Scientist: This site mixes exposed hydrocarbon with acidic and basic side chains, so a binder has to cover greasy surface without stranding charges. The target is a bacterial SUF system NifU family Fe-S cluster assembly protein, and the design is a 72-residue minibinder.

Target sequence: MQDLYREHILDHYENPRHHGVIEHADISHEESNPLCGDRIRIDVKLGSAGDRVYIADAAFTGDGCIISQAATSMLLEDVVGKPVDEIDQIEPQRVLDLVGVPLTAARVKCALLGLKVLKTGIKLWTLRHP

Starting binder: PSEELMEAYERWKRNRSPEDRRELARVLREAADRGSKDARHGLDLLEDGPALDGLFERFFERHVWPKLEAAR

The two are predicted to dock like this:
Amino acid sequence: MQDLYREHILDHYENPRHHGVIEHADISHEESNPLCGDRIRIDVKLGSAGDRVYIADAAFTGDGCIISQAATSMLLEDVVGKPVDEIDQIEPQRVLDLVGVPLTAARVKCALLGLKVLKTGIKLWTLRHP
Amino acid sequence: PSEELMEAYERWKRNRSPEDRRELARVLREAADRGSKDARHGLDLLEDGPALDGLFERFFERHVWPKLEAAR
């Protein structure tokens, strides 16, 4: 079981899903973790289905440790296609479960950086589009 | 440089002693300070504690070891 999680982490590090830049993105937000030097930018393209706004596409770039990059790849794969109001409800444990291995507090902050970037970017967008 | 890191890794992997772990971390840090991103990433995993040793070993053997071998 641990070997499958380790290989999954390395796969997302080596072959990150949703890695790159989205031109004309509706949301672009970047944060860094000064303790480890990780930096992640997420671009989001939004879509509409009736009254609901959803994530039509997302991509990330940045510099960071293996954990932050792999966790962000897993997160974006998980959230594309979902309504933005569901993203606000994502608890940190959901991302930690995607990573699947025990982490110290320092690596937990790395694992959760992408979630912070995504949530903050959406929150700022929502404030501008009441 | 290549030989030192390879020898430190194999010694730690064989013995698993705190002394060998500290020496491996020292040599990784030197490589990272010279600009190796792979060494920096490996050092982050190694210094997180023993729970990530399995991931560190997979990473080192996949991303670090082959480059050291090619350089010697």
């Amino acid at each position: 079981m641990q070997d499958l999680y380790r290989e999954h982490i390395l796969d997302h590090y080596e072959n990150p899903r949703h890695h790159g830049v989205i031109e004309h993105a509706d949301i672009s937000h970047e944060e860094s973790n000064p303790l480890c030097g990780d930096r992640i930018r997420i671009d989001v393209k939004l879509g509409s289905a009736g009254d609901r706004v959803y994530i039509a596409d997302a991509a990330f770039t940045g510099d960071g440790c293996i954990i932050s990059q792999a966790a962000t790849s897993m997160l974006l794969e998980d959230v594309v296609g979902k309504p933005v109001d569901e993203i606000d409800q994502i608890e940190p444990q959901r991302v930690l479960d995607l990573v699947g291995v025990p982490l110290t507090a320092a690596r937990v902050k790395c694992a959760l950086l992408g979630l912070k970037v995504l949530k903050t970017g959406i929150k700022l967008w929502t404030l501008r589009h009441p | 440089p290549s030989e030192e890191l390879m020898e430190a890794y194999e010694r730690w992997k064989r013995n698993r002693s705190p002394e060998d772990r500290r020496e491996l971390a020292r040599v990784l840090r030197e490589a990272a300070d010279r600009g190796s991103k792979d060494a920096r990433h490996g050092l982050d995993l190694l210094e997180d504690g023993p729970a990530l040793d399995g991931l560190f070993e997979r990473f080192f053997e996949r991303h670090v070891w082959p480059k050291l071998e090619a350089a010697r």

Colleague: All structures and outcomes here are computed, and none of these binders has been made or assayed. Each step is compared with the reference, the best design so far.

Scientist: The binder's E7, in helix 1, has no lasting contact with the target. What does E7R do?

Colleague: It ranks about level, so the reference stays. Arginine finds no partner either, which probably explains why reversing the charge matters little.

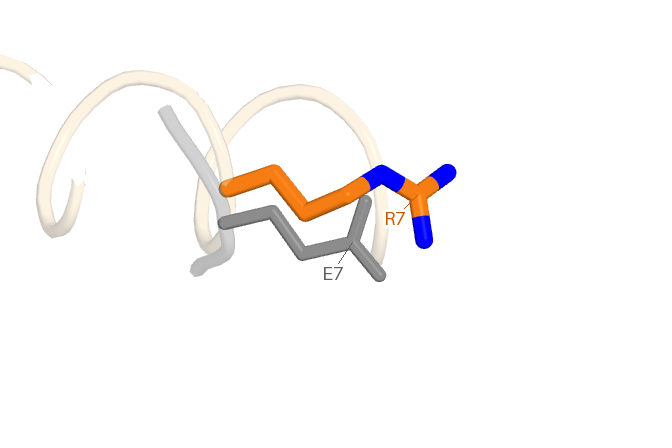
Binder swap E7R, with no target residue near enough to draw; close-ups show the old side chain in gray, the new in orange and target residues in blue. In every panel, a dashed line is a polar contact in that particular model; only those that persist from model to model count as bonds in the text.

Scientist: In a binder loop, L52 rests against the target's V101 and L103. How does L52K fare?

Colleague: It ranks lower. Lysine keeps V101 and hydrogen-bonds to the target's P102 backbone, but loses L103, while binder residues D44 and D48 lose their bonds to target R107. A charged tip seems poorly suited to this nonpolar patch.

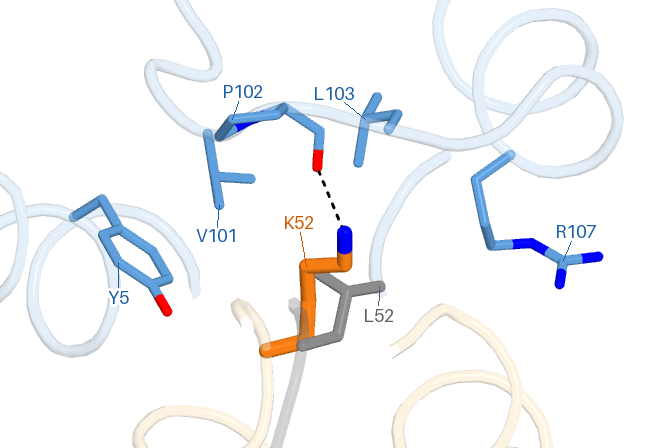
L52K beside target residues V101, P102, L103 and R107.

Scientist: That loop's D48 hydrogen-bonds to the side chain and backbone of target T104 and forms a salt bridge with R107. What about D48I?

Colleague: The modelled interface deteriorates sharply, and no reliable binding arrangement emerges. Isoleucine's side chain can supply neither the charge nor the hydrogen bonds, a likely cause.

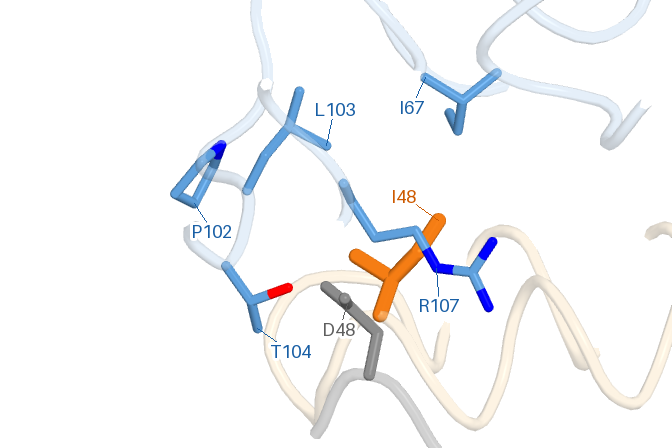
D48I with the target's L103, T104 and R107.

Scientist: On binder helix 3, H41 lies against target Y13 and I66, hydrogen-bonding to Y13 and the G64 backbone. And H41N?

Colleague: Predicted affinity rises, making this the reference. Asparagine keeps the Y13 hydrogen bond and the I66 contact, but not the G64 bond. A smaller polar group may fit more comfortably, though the contacts alone don't explain the gain.

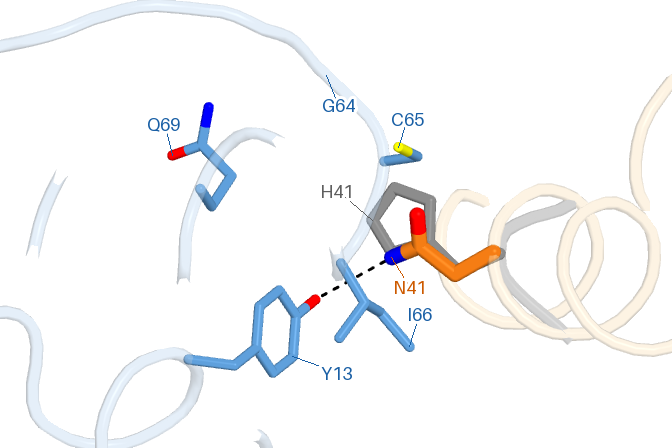
H41N near target residues Y13, G64 and I66.

Scientist: The binder's E10, on helix 1, has no regular target partner. Does E10R matter?

Colleague: The ranking is essentially unchanged, and the swap is not kept. Arginine also stays out of the interface.

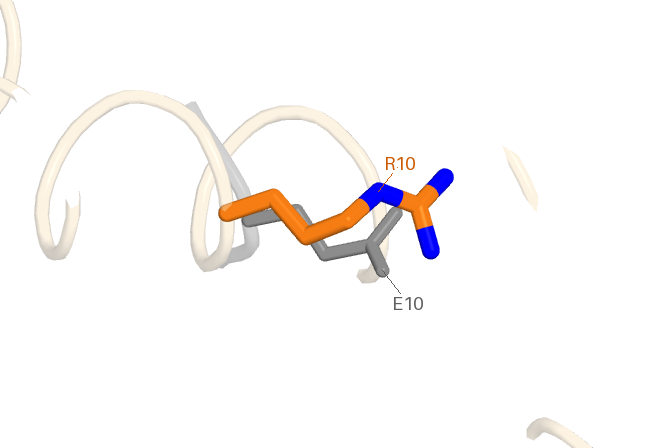
E10R, with no target residue within drawing range.

Scientist: On binder helix 4, R62 pairs with the target's E7 and E14 and leans on L10. What happens with R62F?

Colleague: It scores far below the reference, with no dependable placement on the target. Phenylalanine might cover L10, but it cannot pair with two glutamates, and that probably matters more.

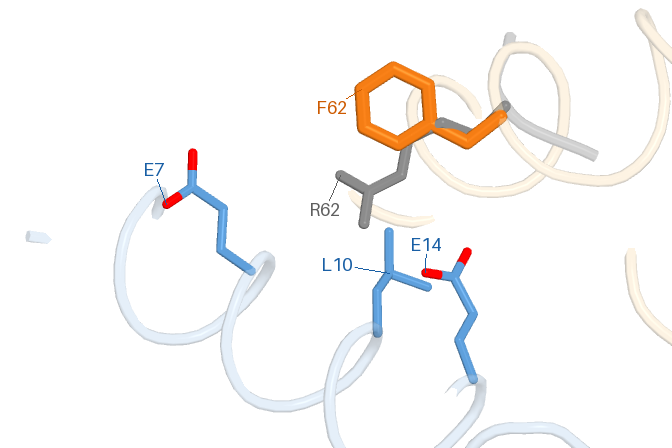
R62F with target residues E7, L10 and E14.

Scientist: Now D38M, L45W, G54W and R58N come together. On binder helix 3, D38 grazes target Y13, and L45 contacts I66 and I67. On helix 4, G54 grazes target R6, while R58 touches L10 and pairs with D3 and E7. What results?

Colleague: The set ranks far lower, and its binding geometry is uncertain. Two bulky tryptophans could crowd the interface, and asparagine cannot form salt bridges, but no single swap can be blamed.

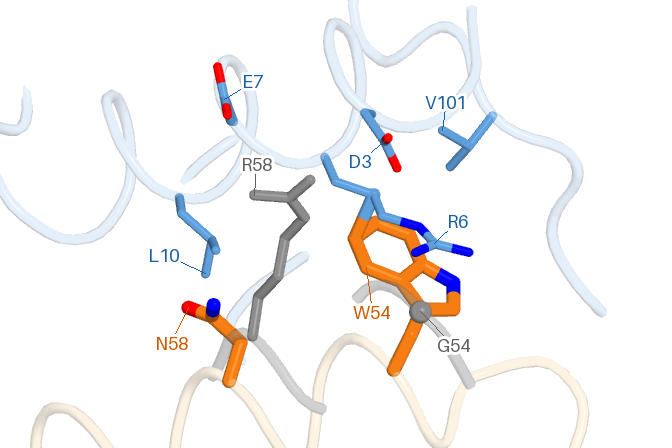
R58N and G54W near the target's D3, R6, E7 and L10.

Scientist: What about D48E, lengthening the binder acid that meets target T104 and R107?

Colleague: It is predicted to destabilize the complex. Glutamate keeps those contacts, and binder D44 trades its backbone hydrogen bond to R107 for a salt bridge. However, binder L45 loses target I67, and binder L52 loses target L103. The extra methylene may displace neighbouring hydrophobic groups.

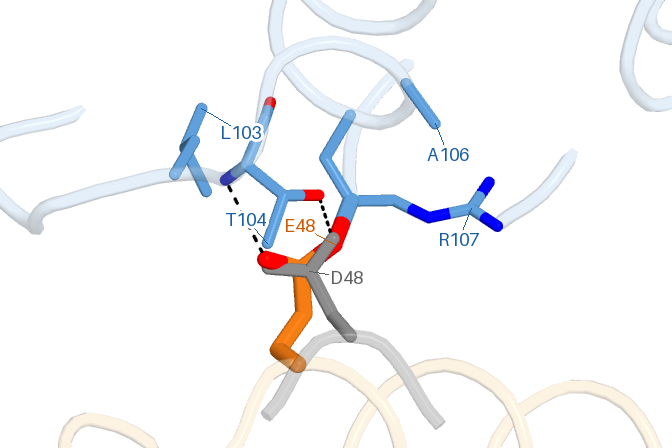
D48E beside target residues L103, T104 and R107.

Scientist: The binder's loop residue A51 only brushes target P102. How does A51L do?

Colleague: The modelled interface improves, and this becomes the reference. Leucine covers target P102 and L103. Binder L52 shifts from target V101 to R107, and binder D48 loses its bond to the T104 backbone. Burying more nonpolar surface plausibly outweighs those losses.

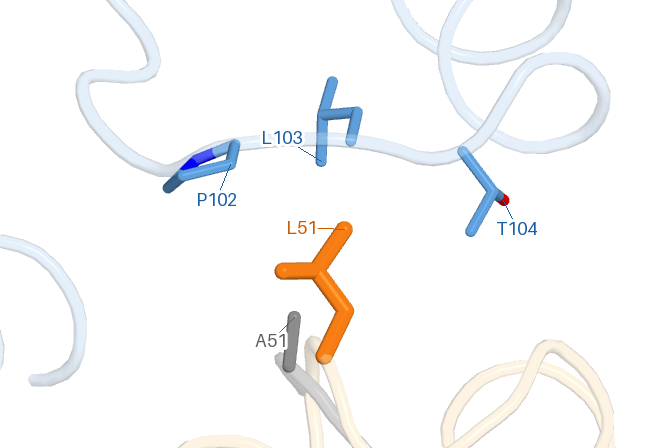
A51L with the target's P102, L103 and T104.

Scientist: Consider N41E, D44E, G54P and H63Y. Binder N41 meets target Y13 and I66, and D44 on helix 3 bonds through its backbone to target R107. On helix 4, G54 skims target R6, and H63 hydrogen-bonds to target E14. What follows?

Colleague: Predicted affinity falls steeply, leaving no trustworthy model of the complex. Proline may disrupt helix 4, or glutamate may sit badly beside I66, but these effects cannot be separated.

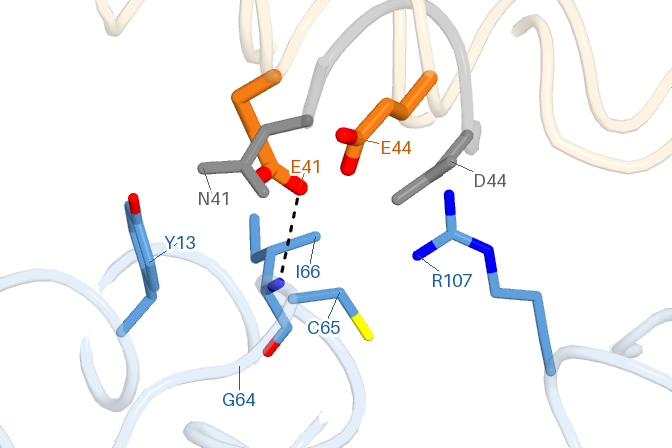
N41E and D44E near target residues Y13, I66 and R107.

Scientist: And K37P, L51E, L55S and F59H? K37, on binder helix 3, pairs with target D63, and L51 covers target P102 and L103. On helix 4, L55 contacts target R6, I9 and L10, and F59 contacts target L10 and I66.

Colleague: That ranks far lower, with no convincing docked arrangement. Three hydrophobic side chains become polar while proline replaces a salt-bridging helix residue, and any of these could contribute.

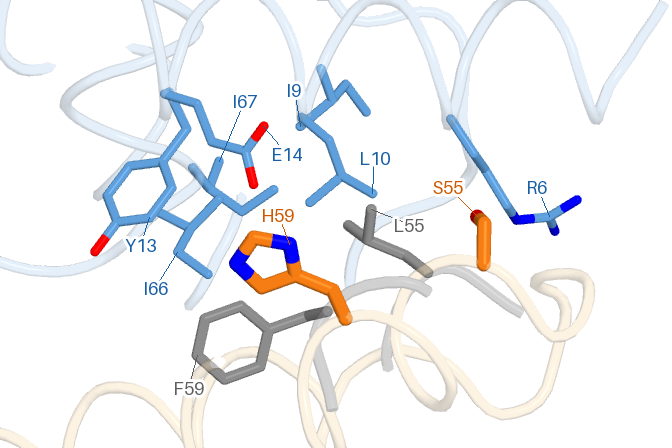
F59H and L55S with the target's R6, I9, L10 and I66.

Scientist: Take K37H, D48E, L51G and G54E. The old binder residues meet, respectively, the target's D63, T104 with R107, P102 with L103, and, faintly, R6. How does this compare?

Colleague: It scores far below the reference. Histidine bonds to the target's G64 backbone instead of D63, and binder E48 keeps its partners. Glycine gives up leucine's packing and makes a backbone bond to target R6. Binder E54 touches R6 but approaches the target's negative D3, and binder L52 leaves L103 and R107 for V101. Lost packing and charge repulsion may both count.

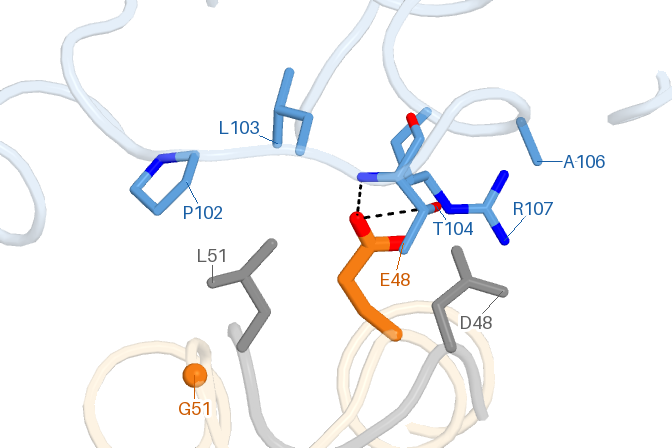
D48E and L51G beside target residues P102, L103, T104 and R107.

Scientist: Binder D48 still bonds to target T104 and R107. What does D48F give?

Colleague: It is predicted to destabilize the complex severely, and the binder cannot be placed with confidence. As with isoleucine, hydrophobic bulk appears to be no substitute for a short acid.

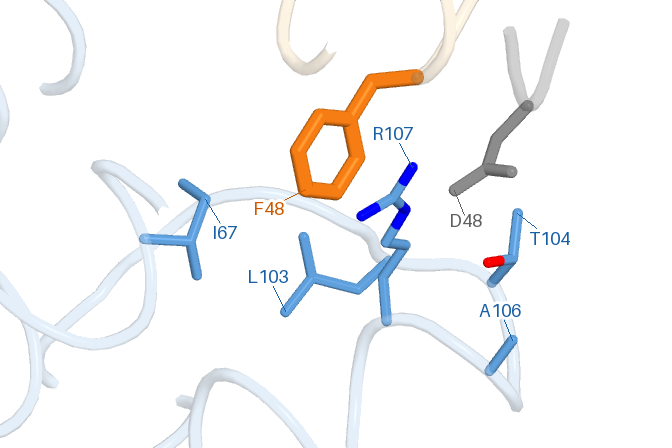
D48F near the target's I67, T104 and R107.

Scientist: How about E10R, V27L, E30A and R58K? The first three sit on binder helices 1 and 2, without persistent target contacts. R58 pairs with target D3 and E7 and lies against D3, R6 and L10.

Colleague: The combination scores above the reference and replaces it. Lysine keeps both salt bridges and lies against the target's R6, E7 and L10, while the other three remain off the interface. E10R alone makes little difference in the earlier step, but the contacts don't reveal which swaps provide the gain.

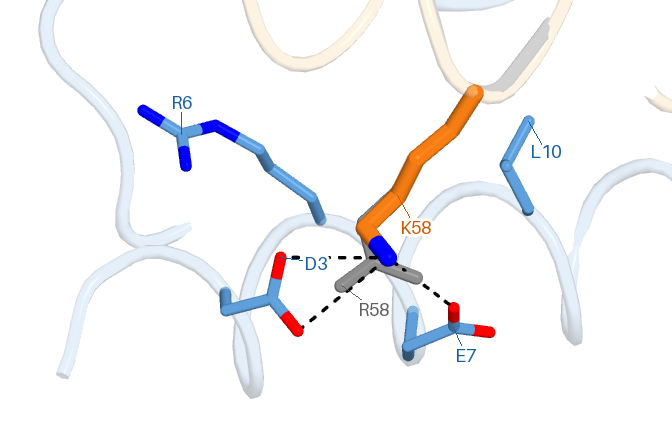
R58K with target residues D3, R6, E7 and L10.

Scientist: Binder H63 touches and hydrogen-bonds to target E14. What comes of H63K?

Colleague: Predicted affinity falls a long way. Lysine touches E14 without a hydrogen bond or salt bridge. Binder R62 gains packing against E14, but binder L52 and K58 lose theirs against target L103 and E7. An opposite charge apparently isn't enough without suitable geometry.

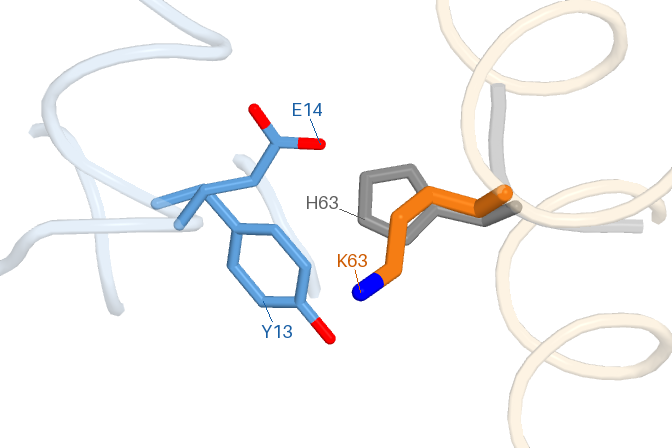
H63K beside the target's Y13 and E14.

Scientist: Binder L45 now rests against target I66. And L45F?

Colleague: The modelled interface deteriorates greatly. Phenylalanine reaches both I66 and I67, yet binder L52 loses target L103. The larger ring may push the neighbouring loop out of position.

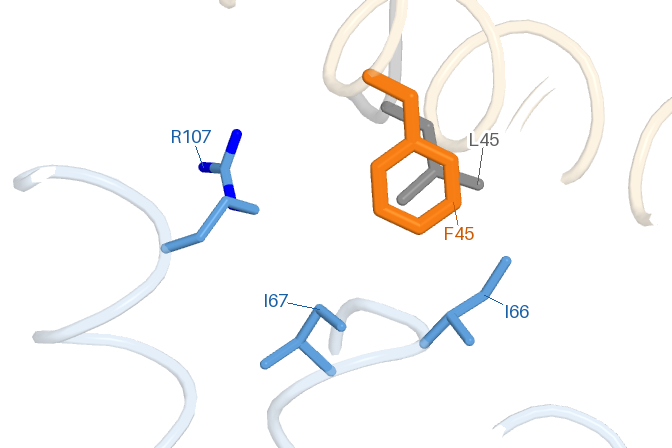
L45F with target residues I66, I67 and R107.

Scientist: What if H63F replaces the binder histidine that bonds to target E14?

Colleague: It ranks lower. The ring contacts target Y13 and E14 but lacks the hydrogen bond. Binder D44 loses its bond to target R107, and binder K58 shifts its packing from target L10 to D3. Both replacements for H63 lose the E14 hydrogen bond, which suggests that it matters.

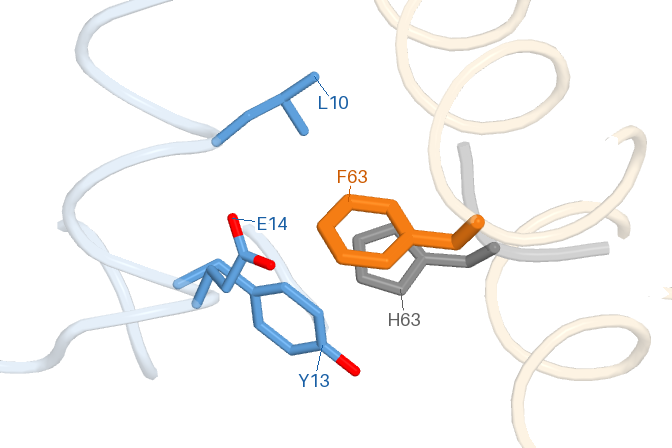
H63F near the target's L10, Y13 and E14.

Scientist: Which design comes out best overall?

Colleague: The one carrying E10R, V27L, E30A, H41N, A51L and R58K. It ranks far higher than the start, and its interface is predicted with confidence.

Final binder: PSEELMEAYRRWKRNRSPEDRRELARLLRAAADRGSKDARNGLDLLEDGPLLDGLFEKFFERHVWPKLEAAR

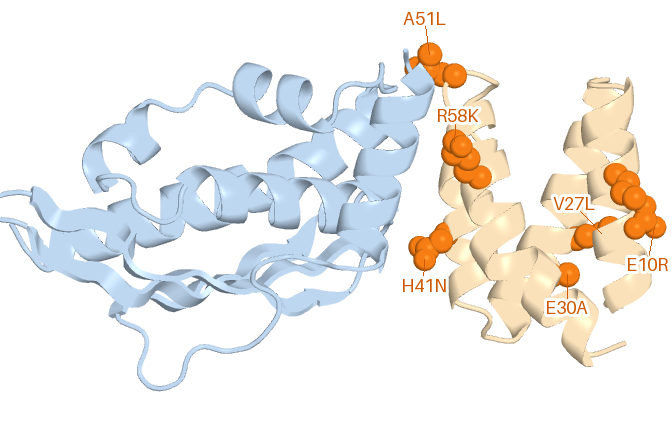
The final complex, with the target in pale blue, the binder in pale orange and side chains that differ from the start as orange spheres.

Scientist: So what does this target want from a binder?

Colleague: The predictions favor a short acid at binder position 48, facing target T104 and R107, and leucines at 51 and 52 over the target loop around L103. On helix 3, they favor asparagine at 41 for target Y13 and leucine at 45 for target I66. On helix 4, the binder's L55 and F59 cover the patch around target L10, though neither is varied alone. Beside them, positive residues at 58 and 62 meet the target's D3, E7 and E14, and histidine at 63 hydrogen-bonds to E14.

The predictions argue against a longer or hydrophobic side chain at 48, lysine at 52, a large ring at 45, and giving up the charge at 62 or the hydrogen bond at 63. Neighbours deserve watching too, since every variant seen to lose the contact between binder L52 and target L103 ranks lower.